# Substitutions in a minibinder against an Mce-associated membrane protein

The target was an Mce-associated membrane protein from Mycobacteriaceae, possibly represented by a single domain. Its site combined a largely nonpolar helical surface with neighboring strands and loops that carried several polar side chains.

Target sequence: MTIDSIDDTELVEVTADPETRSRKPWRWVAVVASAAAIGGGVFGFHEYSSVADELAALRRAESDRDAAAKLAKDYALKSLTYSFEDPDAFFRSVEGGVSQALKDKYVNATDILKGVMLQAQVTSTGEVLATDAVVQPGQVYQVVVSAAQTTRNLQNPKPRVSLILLQITVNKVGDGWQVSDIGPKTGR

Starting 67-residue minibinder: MEEEEEEELFQELLEYLEEIAKKDEDFSIYYMMVQNLALNGYIDPKLFLKFFKEFEKLMEKYEEEKE

Computed backbone of the complex, before any changes:
Amino acid sequence: MTIDSIDDTELVEVTADPETRSRKPWRWVAVVASAAAIGGGVFGFHEYSSVADELAALRRAESDRDAAAKLAKDYALKSLTYSFEDPDAFFRSVEGGVSQALKDKYVNATDILKGVMLQAQVTSTGEVLATDAVVQPGQVYQVVVSAAQTTRNLQNPKPRVSLILLQITVNKVGDGWQVSDIGPKTGR
Amino acid sequence: MEEEEEEELFQELLEYLEEIAKKDEDFSIYYMMVQNLALNGYIDPKLFLKFFKEFEKLMEKYEEEKE
């Protein structure tokens, strides 16, 4: 027994556990509350300055989100507006105010899409029903646009209405706004 | 019965287009307009397949340039 745990029993550390001081919990609570009050005061001063900066950033983000949603709505209407009678008006419209990558996508598609419009003799108009803009890192906004597309052609002048979901990427570049991408969400 | 066959063909084309659009983001804007015209019946399915084959040839040429 001598090599036993007298040293382990000297683990008075175990029996001197500070948690056993809970016999006087209100004194311990007062000590903790005092430390929390001091830390809270210092933390509150820094948080006030930090909260003011954060609030200003949130207000700028809200204003930018609304601007992005409006731009995406306007661009969705352009993308849904075309006529076989003047196909070039469509391409001029969708190529304005866009990133070079998006412009290149439309330039590459021009001959094929113009040919389709002319052969189908189709006209299209759109009406935006709803937008939902979500901010992304780097002053980028993803905007989901719900729209009604109305189409007809010379052989079938009775209009057809399709519900369309679009996803439009908008970003702020300097003082300007730019559409950088558009694509379908499956709308059936 | 002929109406049902055309609807089935359109459904098969729709599924095929969705698979292609998932694989290549550059294709999505082409399919956005052309698919909608096909779904509204302004392009018959055979003509639509012809246009799609022309797209594939264009994209093969584009990929060769990227190599």

All structures and binding effects described here were computed, and none was measured in an experiment.

At the start, the binder's second helix lay across the site. Its I29, Y30, M32, M33 and L37 supplied packing, while N36 and N40 made hydrogen bonds. Beyond that helix, binder Y42 met the target's strands, and binder I43, F51 and F55 rested on target V116 or I112. Each trial was made from the baseline, the best design up to that point, and compared with it.

## Trial 1: K to E at position 22, F to D at position 55

These substitutions were expected to help binding and entered the baseline. Binder K22 had lacked a steady contact, whereas E22 grazed target T186 and R188, where a negative charge may have been more welcome. Binder D55 still packed against target I112, as F55 had, and binder F51 gained contact with target G115.

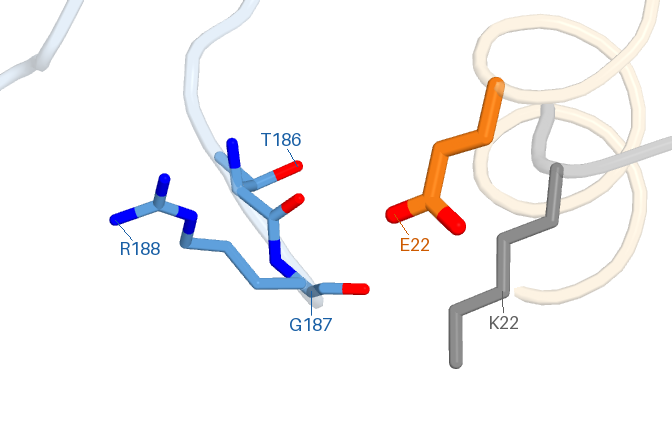
K to E at position 22 near target T186, G187 and R188, with the old side chain gray, the new one orange and target residues blue. In every panel, a dashed line is a polar contact in that particular model; some don't hold up in repeat predictions, and the text doesn't count them.

## Trial 2: E to R at position 18, L to S at position 58

This pair was expected to hurt and was dropped. Binder position 18 had no steady target contact with either residue, and the smaller S58 lost the light contact of L58 with target I112. Binder I43 and F51 also lost packing on target V116 and G115, respectively, suggesting a looser fit along that helix.

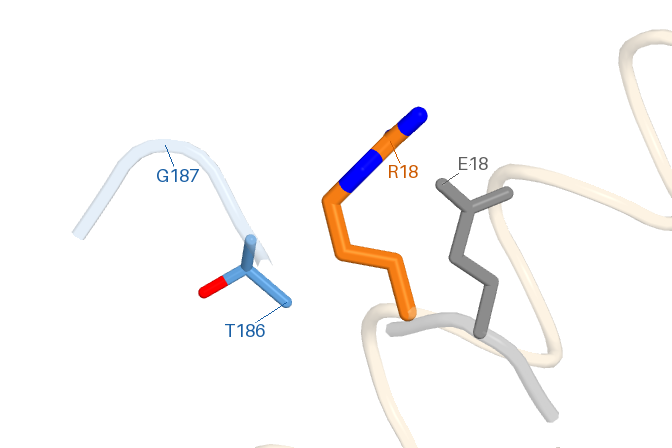
E to R at position 18, shown with target T186 and G187.

## Trial 3: D to S at position 26, Y to T at position 30

Little change in binding was expected, so the baseline stood. Binder S26 packed on target K105, which D26 had only brushed. Binder T30 met target I112 and L113, where Y30 had met A109 and I112. New packing of binder V34 on target V116 may have offset lost hydrogen bonds from binder E25 and S28.

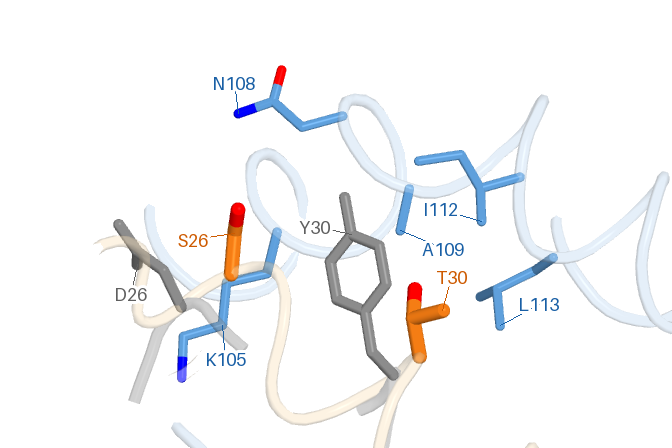
Y to T at position 30 and D to S at position 26, with target K105, N108, A109, I112 and L113.

## Trial 4: L to E at position 37, F to S at position 51

The substitutions were expected to hurt and were not kept. Binder L37 had packed on target V122, and binder F51 on target I112, G115 and Q119. The variant could not be placed reliably, so its contacts were unknown. A charged group and a small polar one were probably poor replacements against these largely nonpolar surfaces.

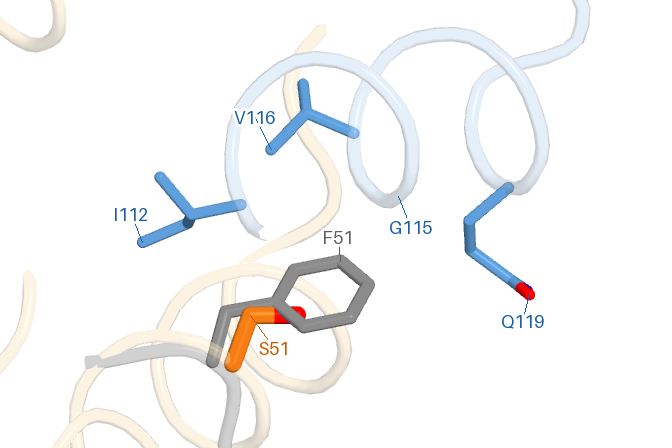
F to S at position 51, with the variant laid onto the earlier design's pose beside target I112, G115, V116 and Q119.

## Trial 5: Y to F at position 42, L to F at position 58

Expected to help, both substitutions were carried forward. Without a hydroxyl, binder F42 lost the hydrogen bond to the target T151 backbone, but it stayed against target V122, T151, R152 and N153 and exchanged N156 for R160. Binder F58 made no steady contact, whereas L58 had grazed target I112. The benefit may have been indirect, since binder L47 now packed on target A120 and binder F52 on target I112.

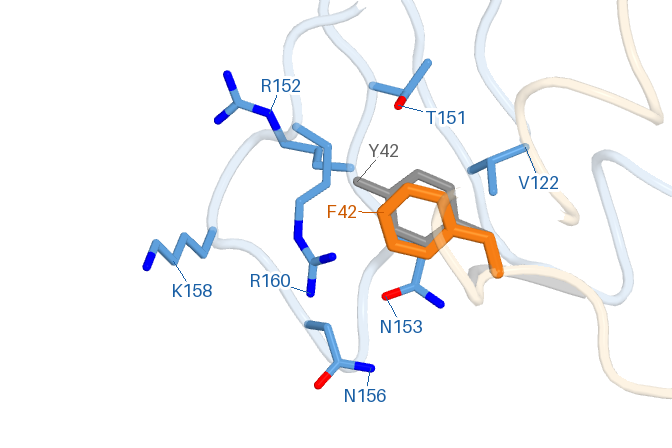
Y to F at position 42 among target V122, T151, R152, N153, N156, K158 and R160.

## Trial 6: E to D at position 15, D to T at position 44

This variant was also expected to help, and it became the baseline. Neither binder position touched the target steadily before or after, so direct contacts did not explain the gain. Elsewhere, hydrogen bonds appeared from binder E22, S28 and N36 to the target's T186 backbone, K105 and Q149, respectively.

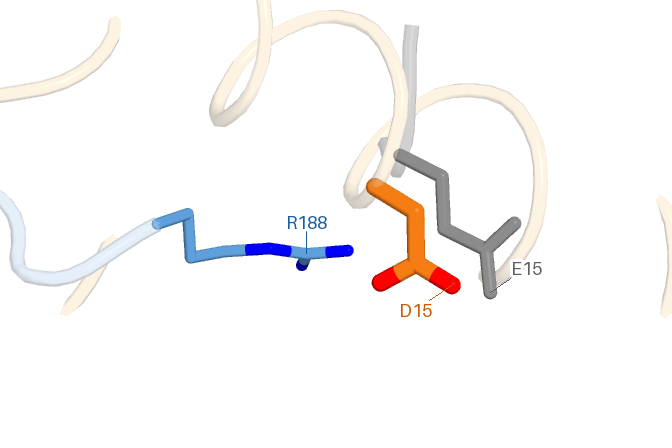
E to D at position 15, shown with target R188.

## Trial 7: A to L at position 21, E to N at position 22

Together, these were expected to hurt and were rejected. Binder L21 packed on target P184, as A21 had. Binder E22 had lain against target K185 and T186 and hydrogen-bonded to both the side chain and backbone of T186. The shorter, neutral N22 only skimmed target T186 and G187, perhaps lacking the reach or charge to hold that loop. Binder E25, S28 and I29 also lost contacts with target K105.

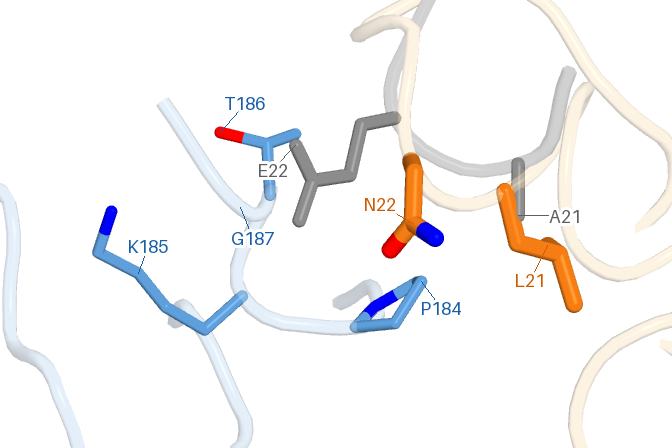
E to N at position 22 and A to L at position 21 near target P184, K185, T186 and G187, with the old binder laid onto the new pose.

## Trial 8: I to P at position 29, M to F at position 32

The baseline stayed in place because this pair was expected to hurt. Relative to I29, binder P29 kept target K105 and Y106, lost A109, and gained L102 and I182. Relative to M32, binder F32 kept target L166 and P184 but traded I182 and G183 for I164. Proline may have distorted the helix, or the rigid ring may have fitted less well than flexible methionine. Binder E22 also lost its hydrogen bonds to target T186.

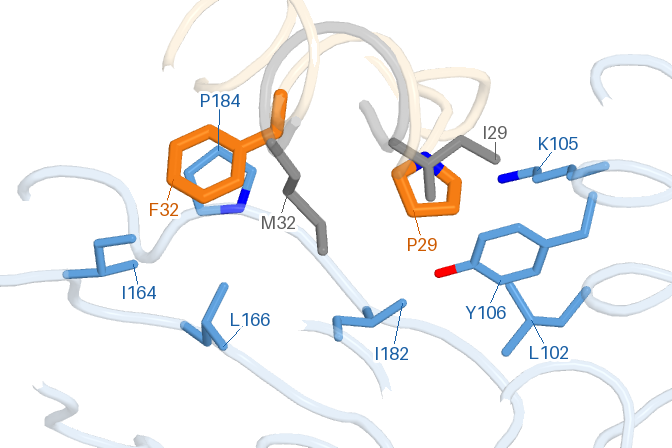
M to F at position 32 and I to P at position 29, with target L102, K105, Y106, I164, L166, I182 and P184.

## Trial 9: E to R at position 22, F to W at position 52

These substitutions were expected to hurt substantially and were discarded. Binder R22 made only slight contact with target T186 and lost the hydrogen bonds of E22, plausibly because a positive charge was unsuited to a loop bearing K185 and R188. The bulkier binder W52 did not retain the packing of F52 on target I112. Either loss could have contributed.

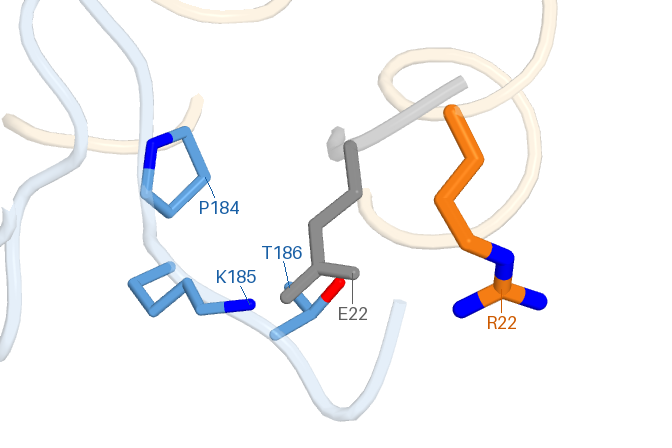
E to R at position 22 beside target P184, K185 and T186.

## Trial 10: E to S at position 25, F to Y at position 42

The combination was expected to help and formed the new baseline. Binder E25 had bonded to target K105 through its backbone, but its negative charge sat close to target D181. Neutral S25 also hydrogen-bonded to K105, presumably without that repulsion. Binder Y42 regained the bond to the target T151 backbone and gave up contact with R160. Because the opposite exchange had accompanied a gain in trial 5, no clear preference between the two rings emerged.

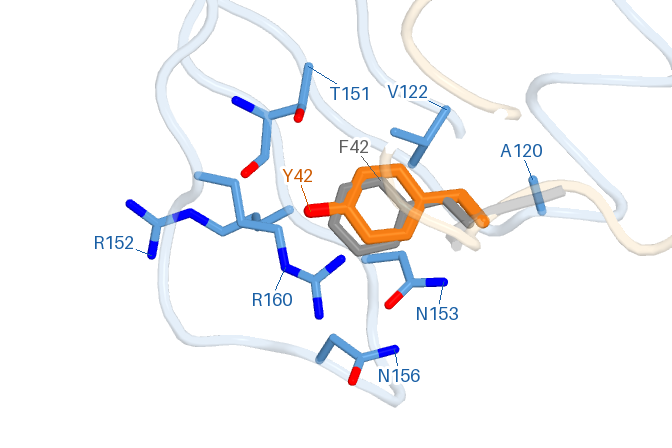
F to Y at position 42 among target A120, V122, T151, R152, N153, N156 and R160.

## Trial 11: Y to I at position 30, D to F at position 55

This pair was expected to hurt considerably and was not adopted. Binder I30 packed on target A109 and I112, just as Y30 had. Binder F55, although more hydrophobic than D55, made only marginal contact with target I112. Binder E22 lost its hold on target T186, and binder N40 switched its hydrogen bond from target T151 to S162, suggesting a wider shift in the interface.

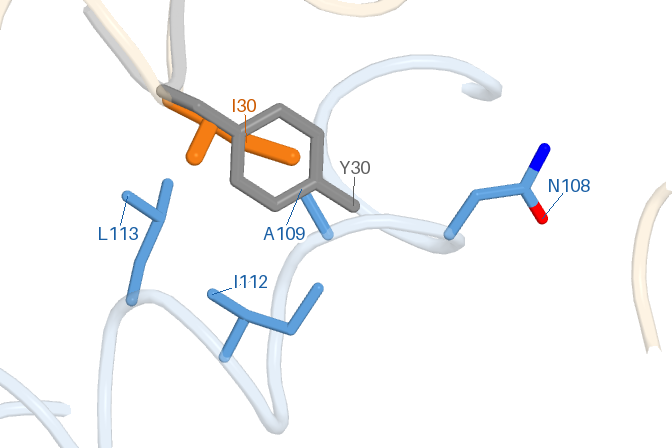
Y to I at position 30 with target N108, A109, I112 and L113.

## Trial 12: S to A at position 28, N to S at position 36

The substitutions were expected to make little difference and were not retained. Binder A28, like S28, lightly touched target I182, G183 and P184. Binder S36 kept the hydrogen bond of N36 to target Q149 but lost the one to S162, which therefore appeared dispensable.

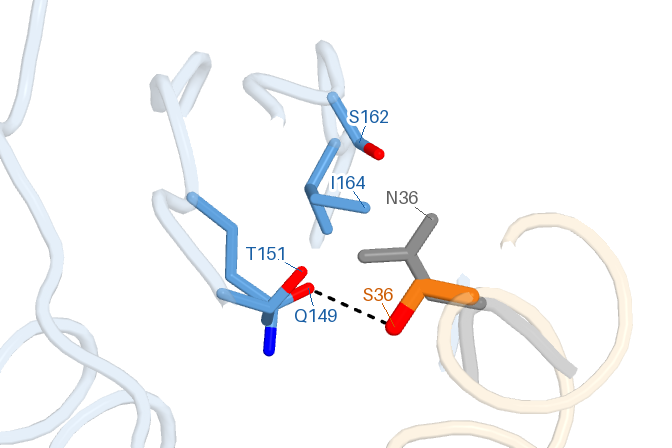
N to S at position 36 with target Q149, T151, S162 and I164.

## Trial 13: S to A at position 28, L to A at position 37

This variant was expected to hurt, leaving the baseline unchanged. Binder A28 again kept the same light contacts. Binder A37 no longer reached target V122 and only grazed V116, while binder I43 and L47 lost packing on target V116 and A120, respectively. Since A28 had been tolerated in trial 12, shortening L37 was the likelier cause, consistent with trial 4.

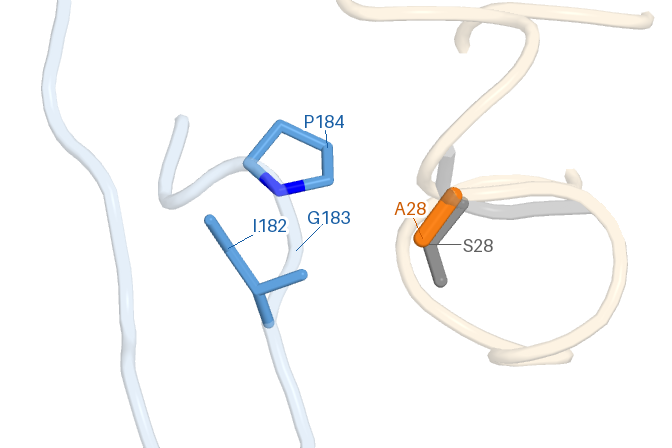
S to A at position 28 beside target I182, G183 and P184.

## Trial 14: L to Q at position 47, D to F at position 55

Both were set aside, as the pair was expected to hurt markedly. Binder L47 had packed on target Q119 and A120, but the polar Q47 merely brushed Q119. Binder F55 again made less contact with target I112 than D55 had. Together with trials 1 and 11, this suggested that aspartate suited this loop position better, although the substitution was never tested alone.

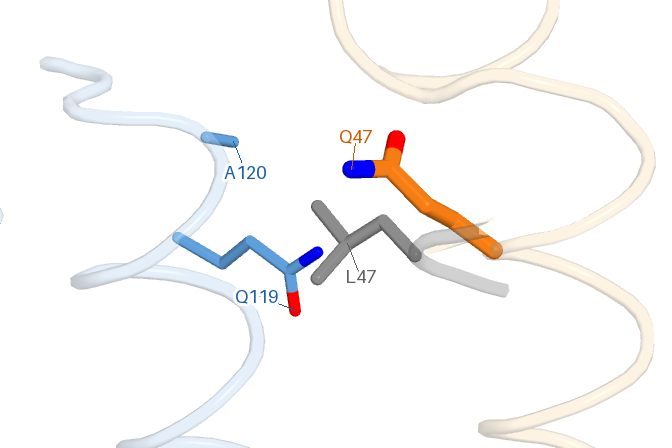
L to Q at position 47 with target Q119 and A120.

## Trial 15: F to A at position 27, L to Q at position 47

These substitutions were expected to hurt greatly and were not kept. Neither F27 nor A27 in the binder had a steady target contact. Binder Q47 packed on target Q119 but again lost A120. Binder K50 also lost its hydrogen bond to target Q119, and binder F51 its packing on target I112. The recurrence pointed to Q47, though removing F27 might also have weakened the binder's own fold.

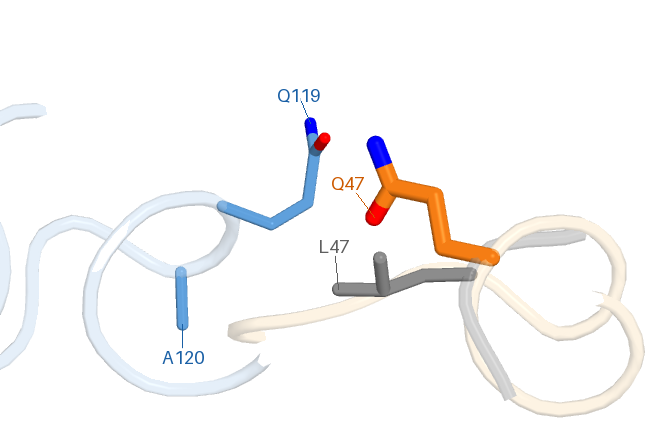
L to Q at position 47, shown against target Q119 and A120.

## Final design

The best design came from trial 10. It was predicted to bind far better than the starting design, with a confidently modelled interface. It carried D15, E22, S25, T44, D55 and F58, while position 42 had returned to tyrosine.

Final sequence: MEEEEEEELFQELLDYLEEIAEKDSDFSIYYMMVQNLALNGYITPKLFLKFFKEDEKFMEKYEEEKE

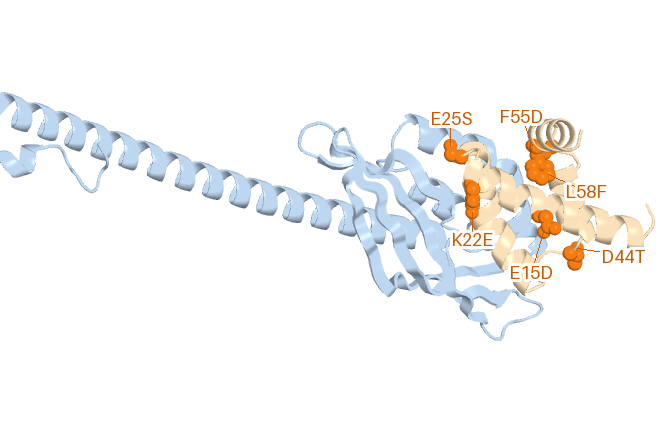
The whole final complex, with the target pale blue, the binder pale orange and side chains that differ from the start as orange spheres.

## What the target wants from a binder

The predictions favored a nonpolar helical face at the center of the interface. Binder I29 lay on target K105, Y106 and A109, binder M32 on target L166 and I182 through P184, and binder L37 on target V122. Binder M33, never varied, packed on target Y82, F90, L113 and M117. Hydrophobic side chains at binder positions 47, 51 and 52 covered the target helix from I112 to A120, and either tyrosine or phenylalanine served at position 42.

Around this core, the predictions favored polar side chains on the binder: glutamate at 22 for target T186, neutral serine at 25 between target K105 and D181, and aspartate at 55. Asparagine or serine at 36 bonded to target Q149, and N40 bonded to target T151.

The predictions disfavored variants with a positive or shorter neutral residue at binder position 22, a small or charged one at 37, a polar one at 47 or 51, or phenylalanine at 55. The same held for proline at 29 with phenylalanine at 32, and for tryptophan at 52. Because every trial changed two positions, these single-position preferences remained inferences, best supported where they recurred, at positions 22, 37, 47 and 55.